# Interface mutations in a minibinder directed at a GAF domain-containing protein

The target is a GAF domain-containing protein from Actinomycetes, or possibly one domain of it, with the sequence: MCSSDLAHAEAARCVRALLALGRTGEGAAMAGLGFLGQLLGDRADLDAFVRQTLGPVLDYDERRGTELVATLRAYFANGAQLARTKDVLHVHVNTVVQRLERVASLLGEDWQAPDRALEIQLALRLHRLGSAR

The starting design is an 80-residue minibinder: PTEEERELAYYIKTKADYLEGLYEERAETRAKVAADPGDEEARRRLARIEHHIFLTRILKALAQEEARRLKIERMRRELQ

The site centres on target Leu118, Gln121 and Leu122. From binder helix 1, Tyr11 and Lys15 hydrogen-bond to target Gln121, and Glu4 forms a salt bridge with target Arg128. From helix 2, Leu55 and Leu59 cover target Leu118, while Leu62 rests against target Arg125.

All structures and changes in binding are computed rather than measured. Each variant is compared with the parent sequence, the best design at that point.

## 1. Y18L

Binder Tyr18, in helix 1, lies against target Leu118. Applied to the parent sequence, Y18L is predicted to strongly disfavor binding. No reliable complex emerges, so one can only infer that, in this background, the ring supplies support that leucine cannot.

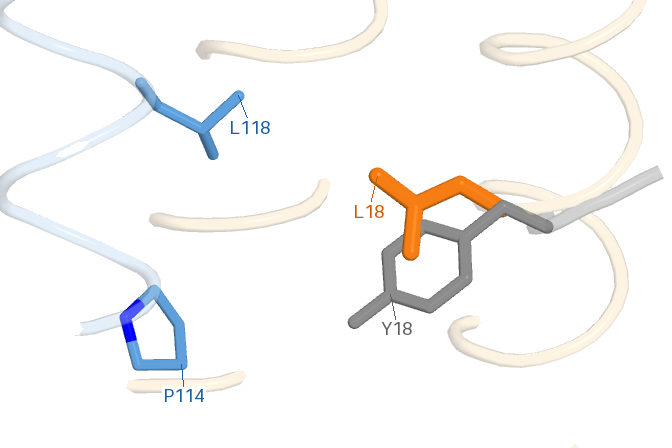
Y18L near target Pro114 and Leu118, with the old side chain in gray, the new one in orange and target residues in blue. The close-ups each come from a single predicted structure, whose polar contacts are dashed; the description keeps to bonds found in a majority of the models.

## 2. T56R

Binder Thr56, in helix 2, grazes target Leu118. With T56R, the binder ends up binding far worse in the prediction. Its placement becomes uncertain; a long, charged side chain may fit poorly beside this hydrophobic residue.

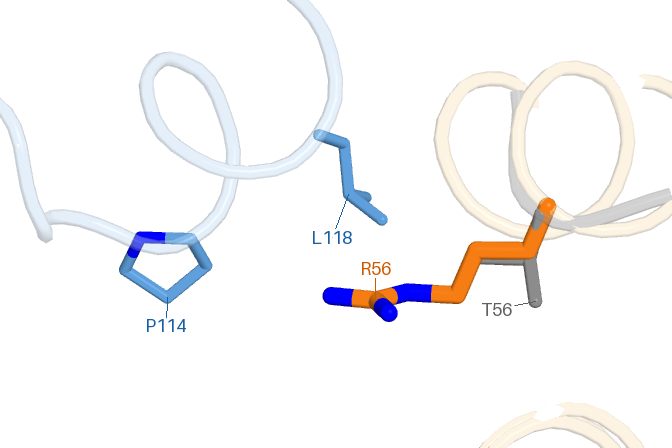
T56R overlaid on the parent pose, with target Pro114 and Leu118.

## 3. E66V

Binder Glu66, in helix 2, makes marginal contact with target Arg128. In the modelled complex, E66V is a strongly affinity-reducing change. No dependable binding mode results, perhaps because valine removes a negative charge that complements the nearby target arginines.

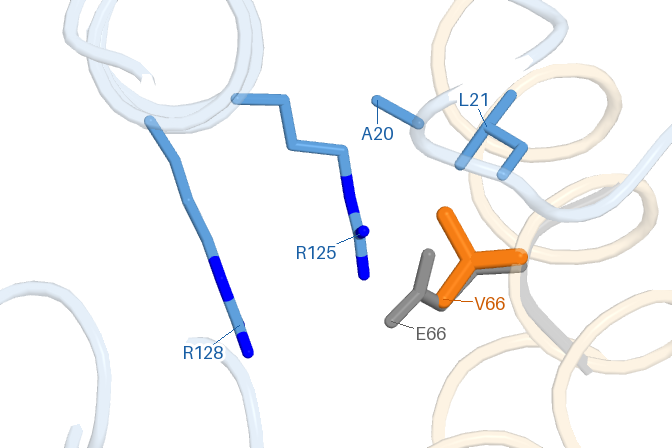
E66V overlaid on the parent pose, with target Leu21, Arg125 and Arg128.

## 4. R57M

Binder Arg57, in helix 2, has no persistent target contact. Relative to the parent sequence, R57M yields a far better predicted binder and is carried forward. The binder repositions, with Met57 against target Leu18 and Glu26, Phe54 against target Gly32, and Ile58 against target Leu18 and Leu36. Removing arginine may be what lets helix 2 approach this largely hydrophobic surface.

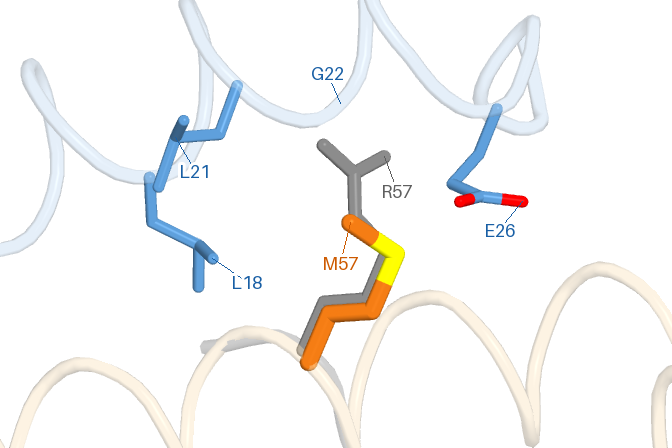
R57M in the new pose, with target Leu18, Leu21 and Glu26.

## 5. Y10R

Binder Tyr10, in helix 1, rests on target Asn78 and Arg84. Y10R is expected to leave the design binding much less tightly. That packing disappears, and binder Phe54 leaves target Gly32. The new arginine sits close to target Arg84, suggesting charge repulsion.

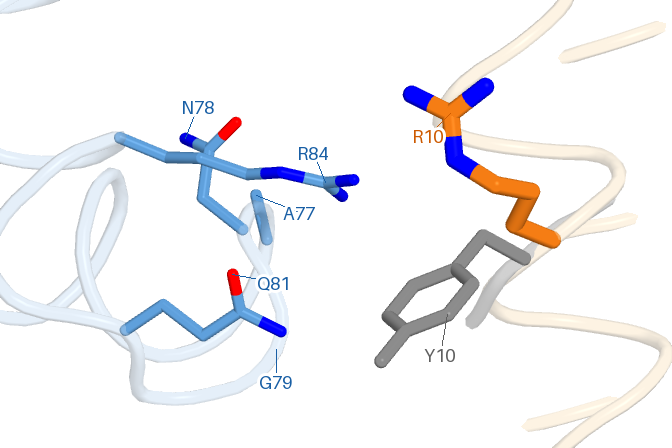
Y10R with target Asn78, Gln81 and Arg84.

## 6. Y11L

Binder Tyr11 contacts target Phe76, Ala77 and Arg125 and hydrogen-bonds to Gln121. Applied to the parent sequence, Y11L strongly disfavors predicted binding. Leucine only brushes target Gln121 and Arg125. Binder Glu4 and Tyr10 gain packing as the pose adjusts, but apparently cannot compensate for the lost ring and hydroxyl.

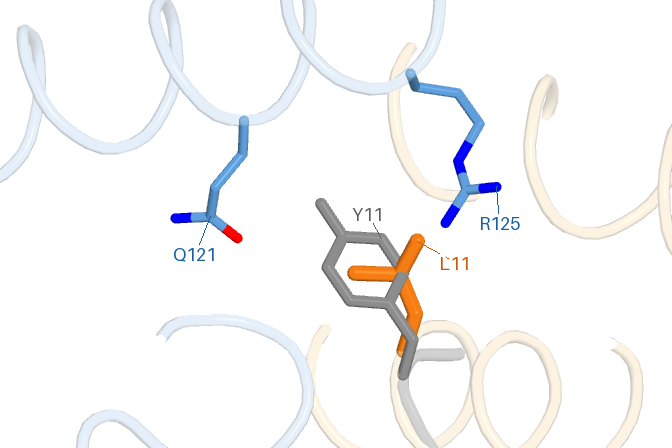
Y11L in the new pose, with target Gln121 and Arg125.

## 7. H51Y

Binder His51, in helix 2, just reaches target Glu119. With H51Y, the binder ends up binding better in the model, and the mutation is retained. Tyr51 packs against target Asp115 and Glu119 and hydrogen-bonds to the latter, probably because its longer side chain brings a donor to the carboxylate. Binder Phe54 moves from target Gly32 to Leu18.

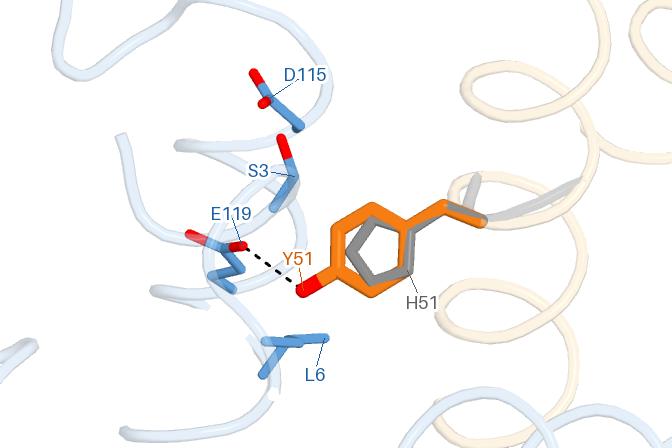
H51Y in the new pose, with target Asp115 and Glu119.

## 8. M57E

Binder Met57 now only skims target Leu18. In the modelled complex, M57E is an affinity-neutral change and is not adopted. Glutamate grazes target Leu19, and binder Phe54 leaves target Leu18. This tolerance suggests that the earlier gain owes more to losing arginine than to acquiring methionine.

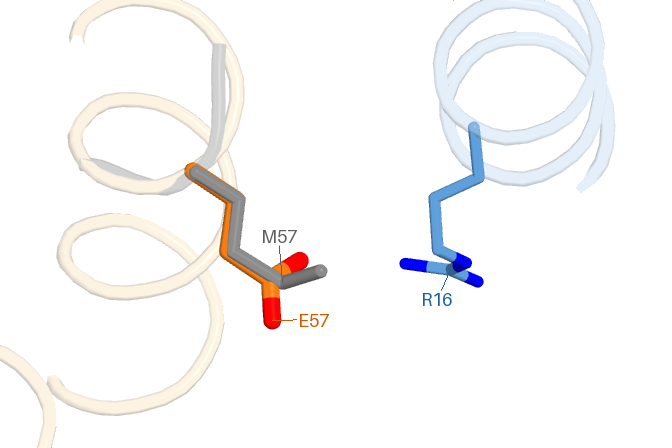
M57E in the new pose, with target Arg16.

## 9. E65Y

Binder Glu65, in helix 2, lacks a stable partner on the target. Relative to the parent sequence, E65Y makes the design a poorer predicted binder. The pose changes, but tyrosine finds no partner either, so the contacts do not explain the loss.

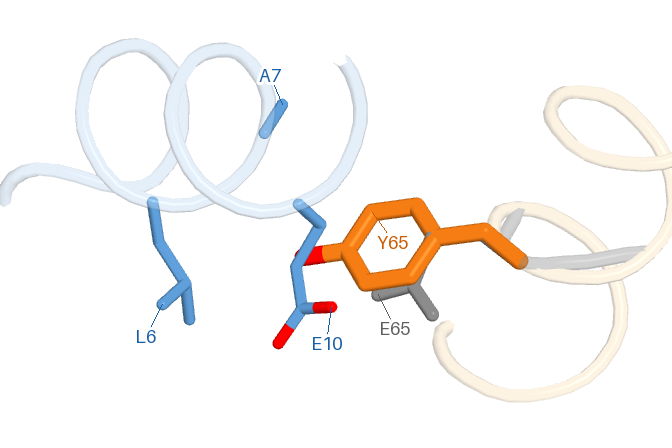
E65Y in the new pose, with target Leu6, Ala7 and Glu10.

## 10. F54S

Binder Phe54, in helix 2, lies on target Val15 and Leu18. F54S is expected to leave binding about as tight, and the parent sequence stands. Serine makes no lasting contact, although a new hydrogen bond from binder His52 to the backbone of target Asp115 may offset the lost packing.

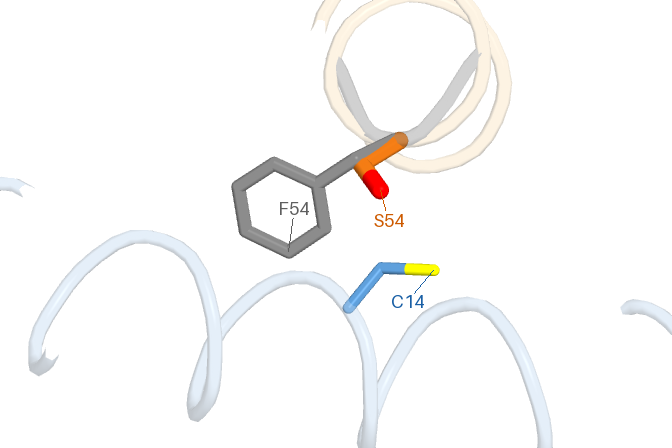
F54S in the new pose, with target Cys14.

## 11. H52L

Binder His52, in helix 2, sits against target Asp115 and Leu118. Applied to the parent sequence, H52L is predicted to favor binding and is kept. Leucine preserves both contacts and adds target Pro114, plausibly suiting this partly nonpolar patch better than imidazole does. Binder Ile58 reaches target Cys14, while binder Tyr18 loosens from target Leu118.

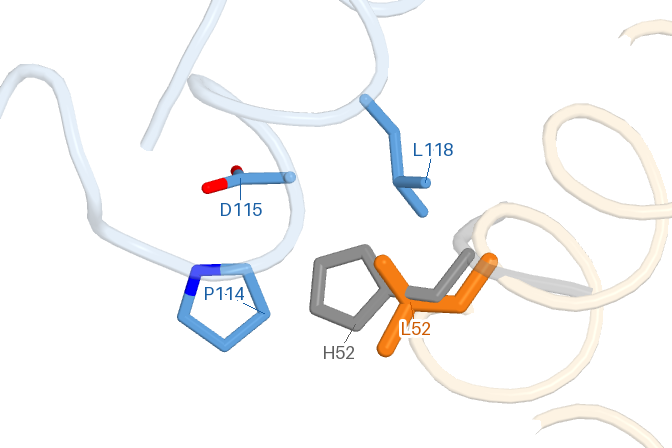
H52L with target Pro114, Asp115 and Leu118.

## 12. M57E

In the updated parent sequence, binder Met57 has no consistent target contact. With M57E, predicted binding ends up about as before, and methionine stays. Glutamate lightly touches target Leu18, and binder Ile58 leaves target Cys14. Methionine again appears dispensable.

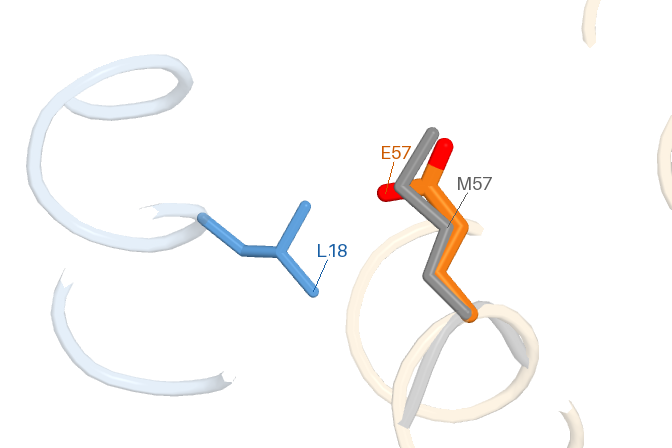
M57E in the new pose, with target Leu18.

## 13. Y18L

Binder Tyr18 now only brushes target Pro114 and Leu118. For this complex, Y18L is computed to be affinity-neutral and is not adopted. Leucine retains slight contact with target Leu118. The contrast with variant 1 suggests that the ring matters less once helix 2 is better engaged.

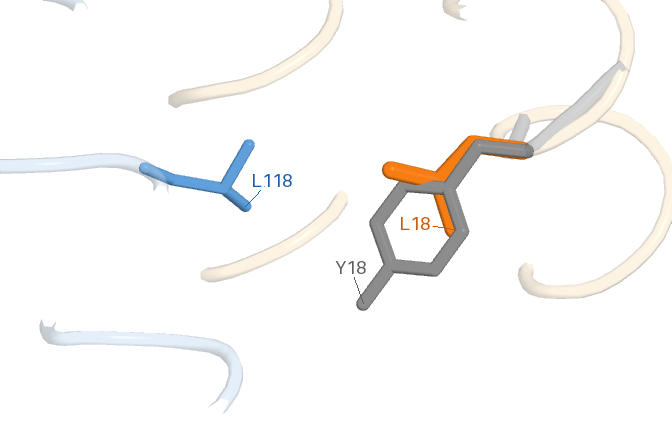
Y18L in the new pose, with target Leu118.

## 14. L52A

Binder Leu52 covers target Pro114, Asp115 and Leu118. Relative to the parent sequence, L52A gives a poorer predicted binder. Alanine scarcely reaches target Asp115 and Leu118. Although binder Tyr18 returns to target Leu118, the patch seems to need more bulk than a methyl group provides.

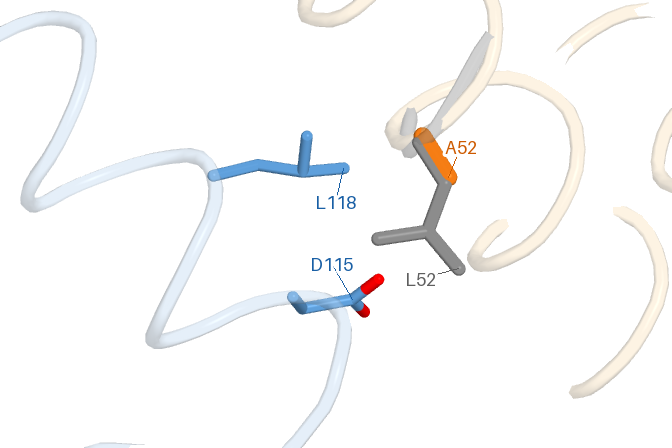
L52A in the new pose, with target Asp115 and Leu118.

## 15. R48V

Binder Arg48, in helix 2, forms no sustained target contact. R48V is expected to leave the design binding about as tightly and is not retained. Valine is likewise unengaged, consistent with a peripheral position. Binder Phe54 gains target Leu19, while binder Ile58 loses target Cys14.

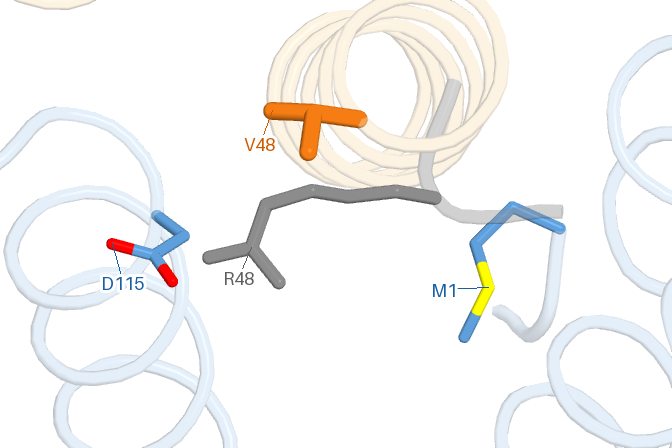
R48V with target Met1 and Asp115.

## 16. Y11H

Binder Tyr11 rests on target Phe76 and hydrogen-bonds to Gln121. Applied to the parent sequence, Y11H disfavors modelled binding. Histidine loses both interactions and meets target Ala77 instead. Binder Tyr10 leaves target Asn78, and binder Ile58 trades target Cys14 for Leu18 and Leu122. Like leucine, histidine is probably too short to bridge tyrosine's partners.

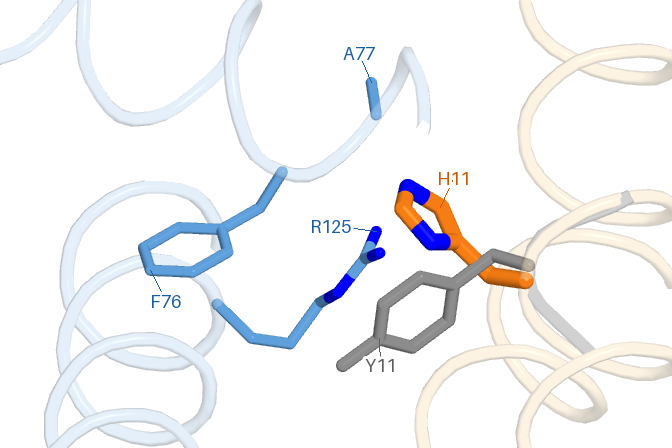
Y11H in the new pose, with target Phe76, Ala77 and Arg125.

## 17. R48N

Binder Arg48 still has no steady partner. With R48N, the binder ends up with similar predicted affinity, and arginine stays. Asparagine only grazes target Asp115, presumably too lightly to matter.

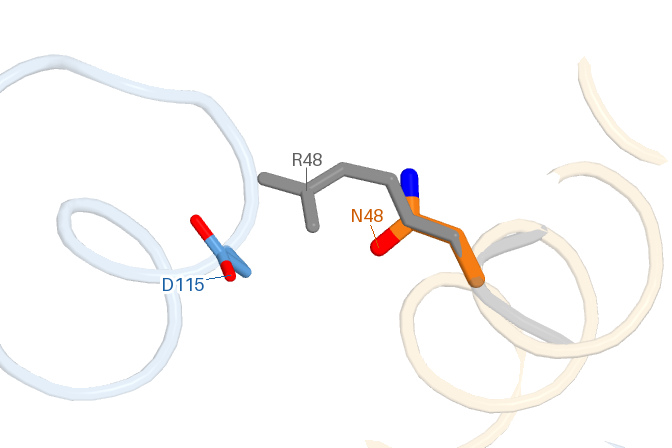
R48N in the new pose, with target Asp115.

## 18. F54S

Binder Phe54 now nestles among target Ala11, Val15, Leu33 and Leu36. In the modelled complex, F54S is an affinity-neutral change and is not adopted. Serine keeps none of this packing, and the contacts do not explain why its loss is tolerated.

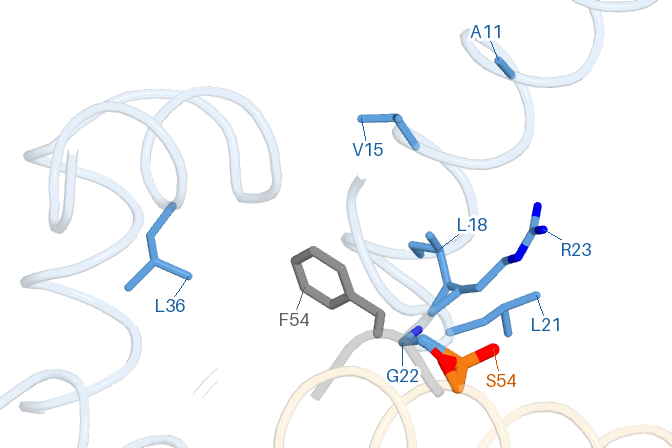
F54S with target Ala11, Val15, Leu18 and Leu36.

## 19. I58L

Binder Ile58, in helix 2, contacts target Cys14. Relative to the parent sequence, I58L gives an equivalent predicted binder and is not retained. Leucine meets target Val15, Leu18 and Leu122, while binder Phe54 and Leu62 gain target Leu19 and Ala11, respectively. This hydrophobic surface may accept several comparable arrangements.

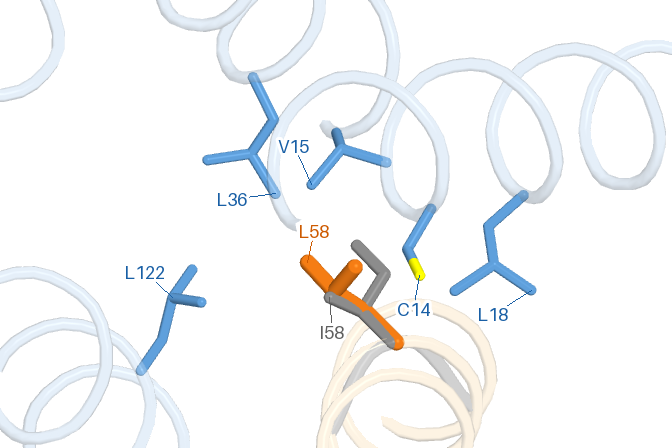
I58L in the new pose, with target Cys14, Val15, Leu18 and Leu122.

## The resulting design and the preferences of the target

The best design, H51Y/H52L/R57M, has a confidently modelled interface and is predicted to bind far better than the starting design: PTEEERELAYYIKTKADYLEGLYEERAETRAKVAADPGDEEARRRLARIEYLIFLTMILKALAQEEARRLKIERMRRELQ

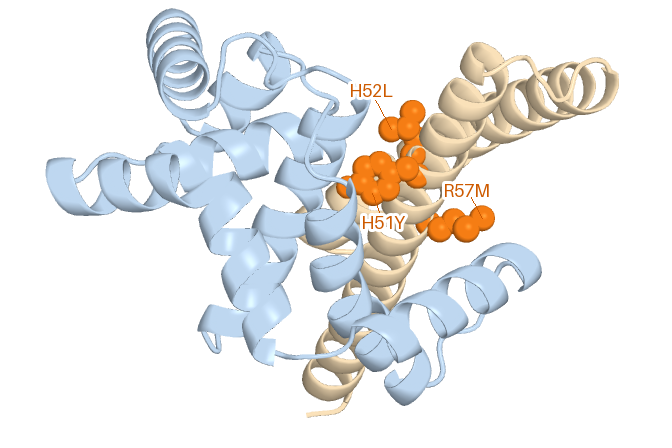
The final complex, with the target in pale blue, the binder in pale orange and the side chains of H51Y/H52L/R57M as orange spheres.

On binder helix 1, the predictions favor tyrosine at position 11, bridging target Phe76 and Gln121, and at position 10, packing against target Asn78 and hydrogen-bonding to Gln81. On helix 2, they favor tyrosine at 51 to reach target Glu119, and a leucine-sized hydrophobic group at 52 to cover target Pro114, Asp115 and Leu118. Binder Glu4 and Glu66 pair with target Arg128 and Arg125, respectively. Binder Lys15, Leu55, Leu59 and Leu62 retain their starting contacts, although they, like Glu4, are untested by mutation.

The predictions argue against arginine at binder positions 10, 56 and 57, smaller side chains at 11 and 52, valine at 66 and tyrosine at 65. Leucine at 18 is tolerated only in the later background. Positions 48, 54 and 58 accept the substitutions tried, and 57 accepts methionine or glutamate. As positions 54 and 58 show, more extensive packing does not by itself bring better predicted binding.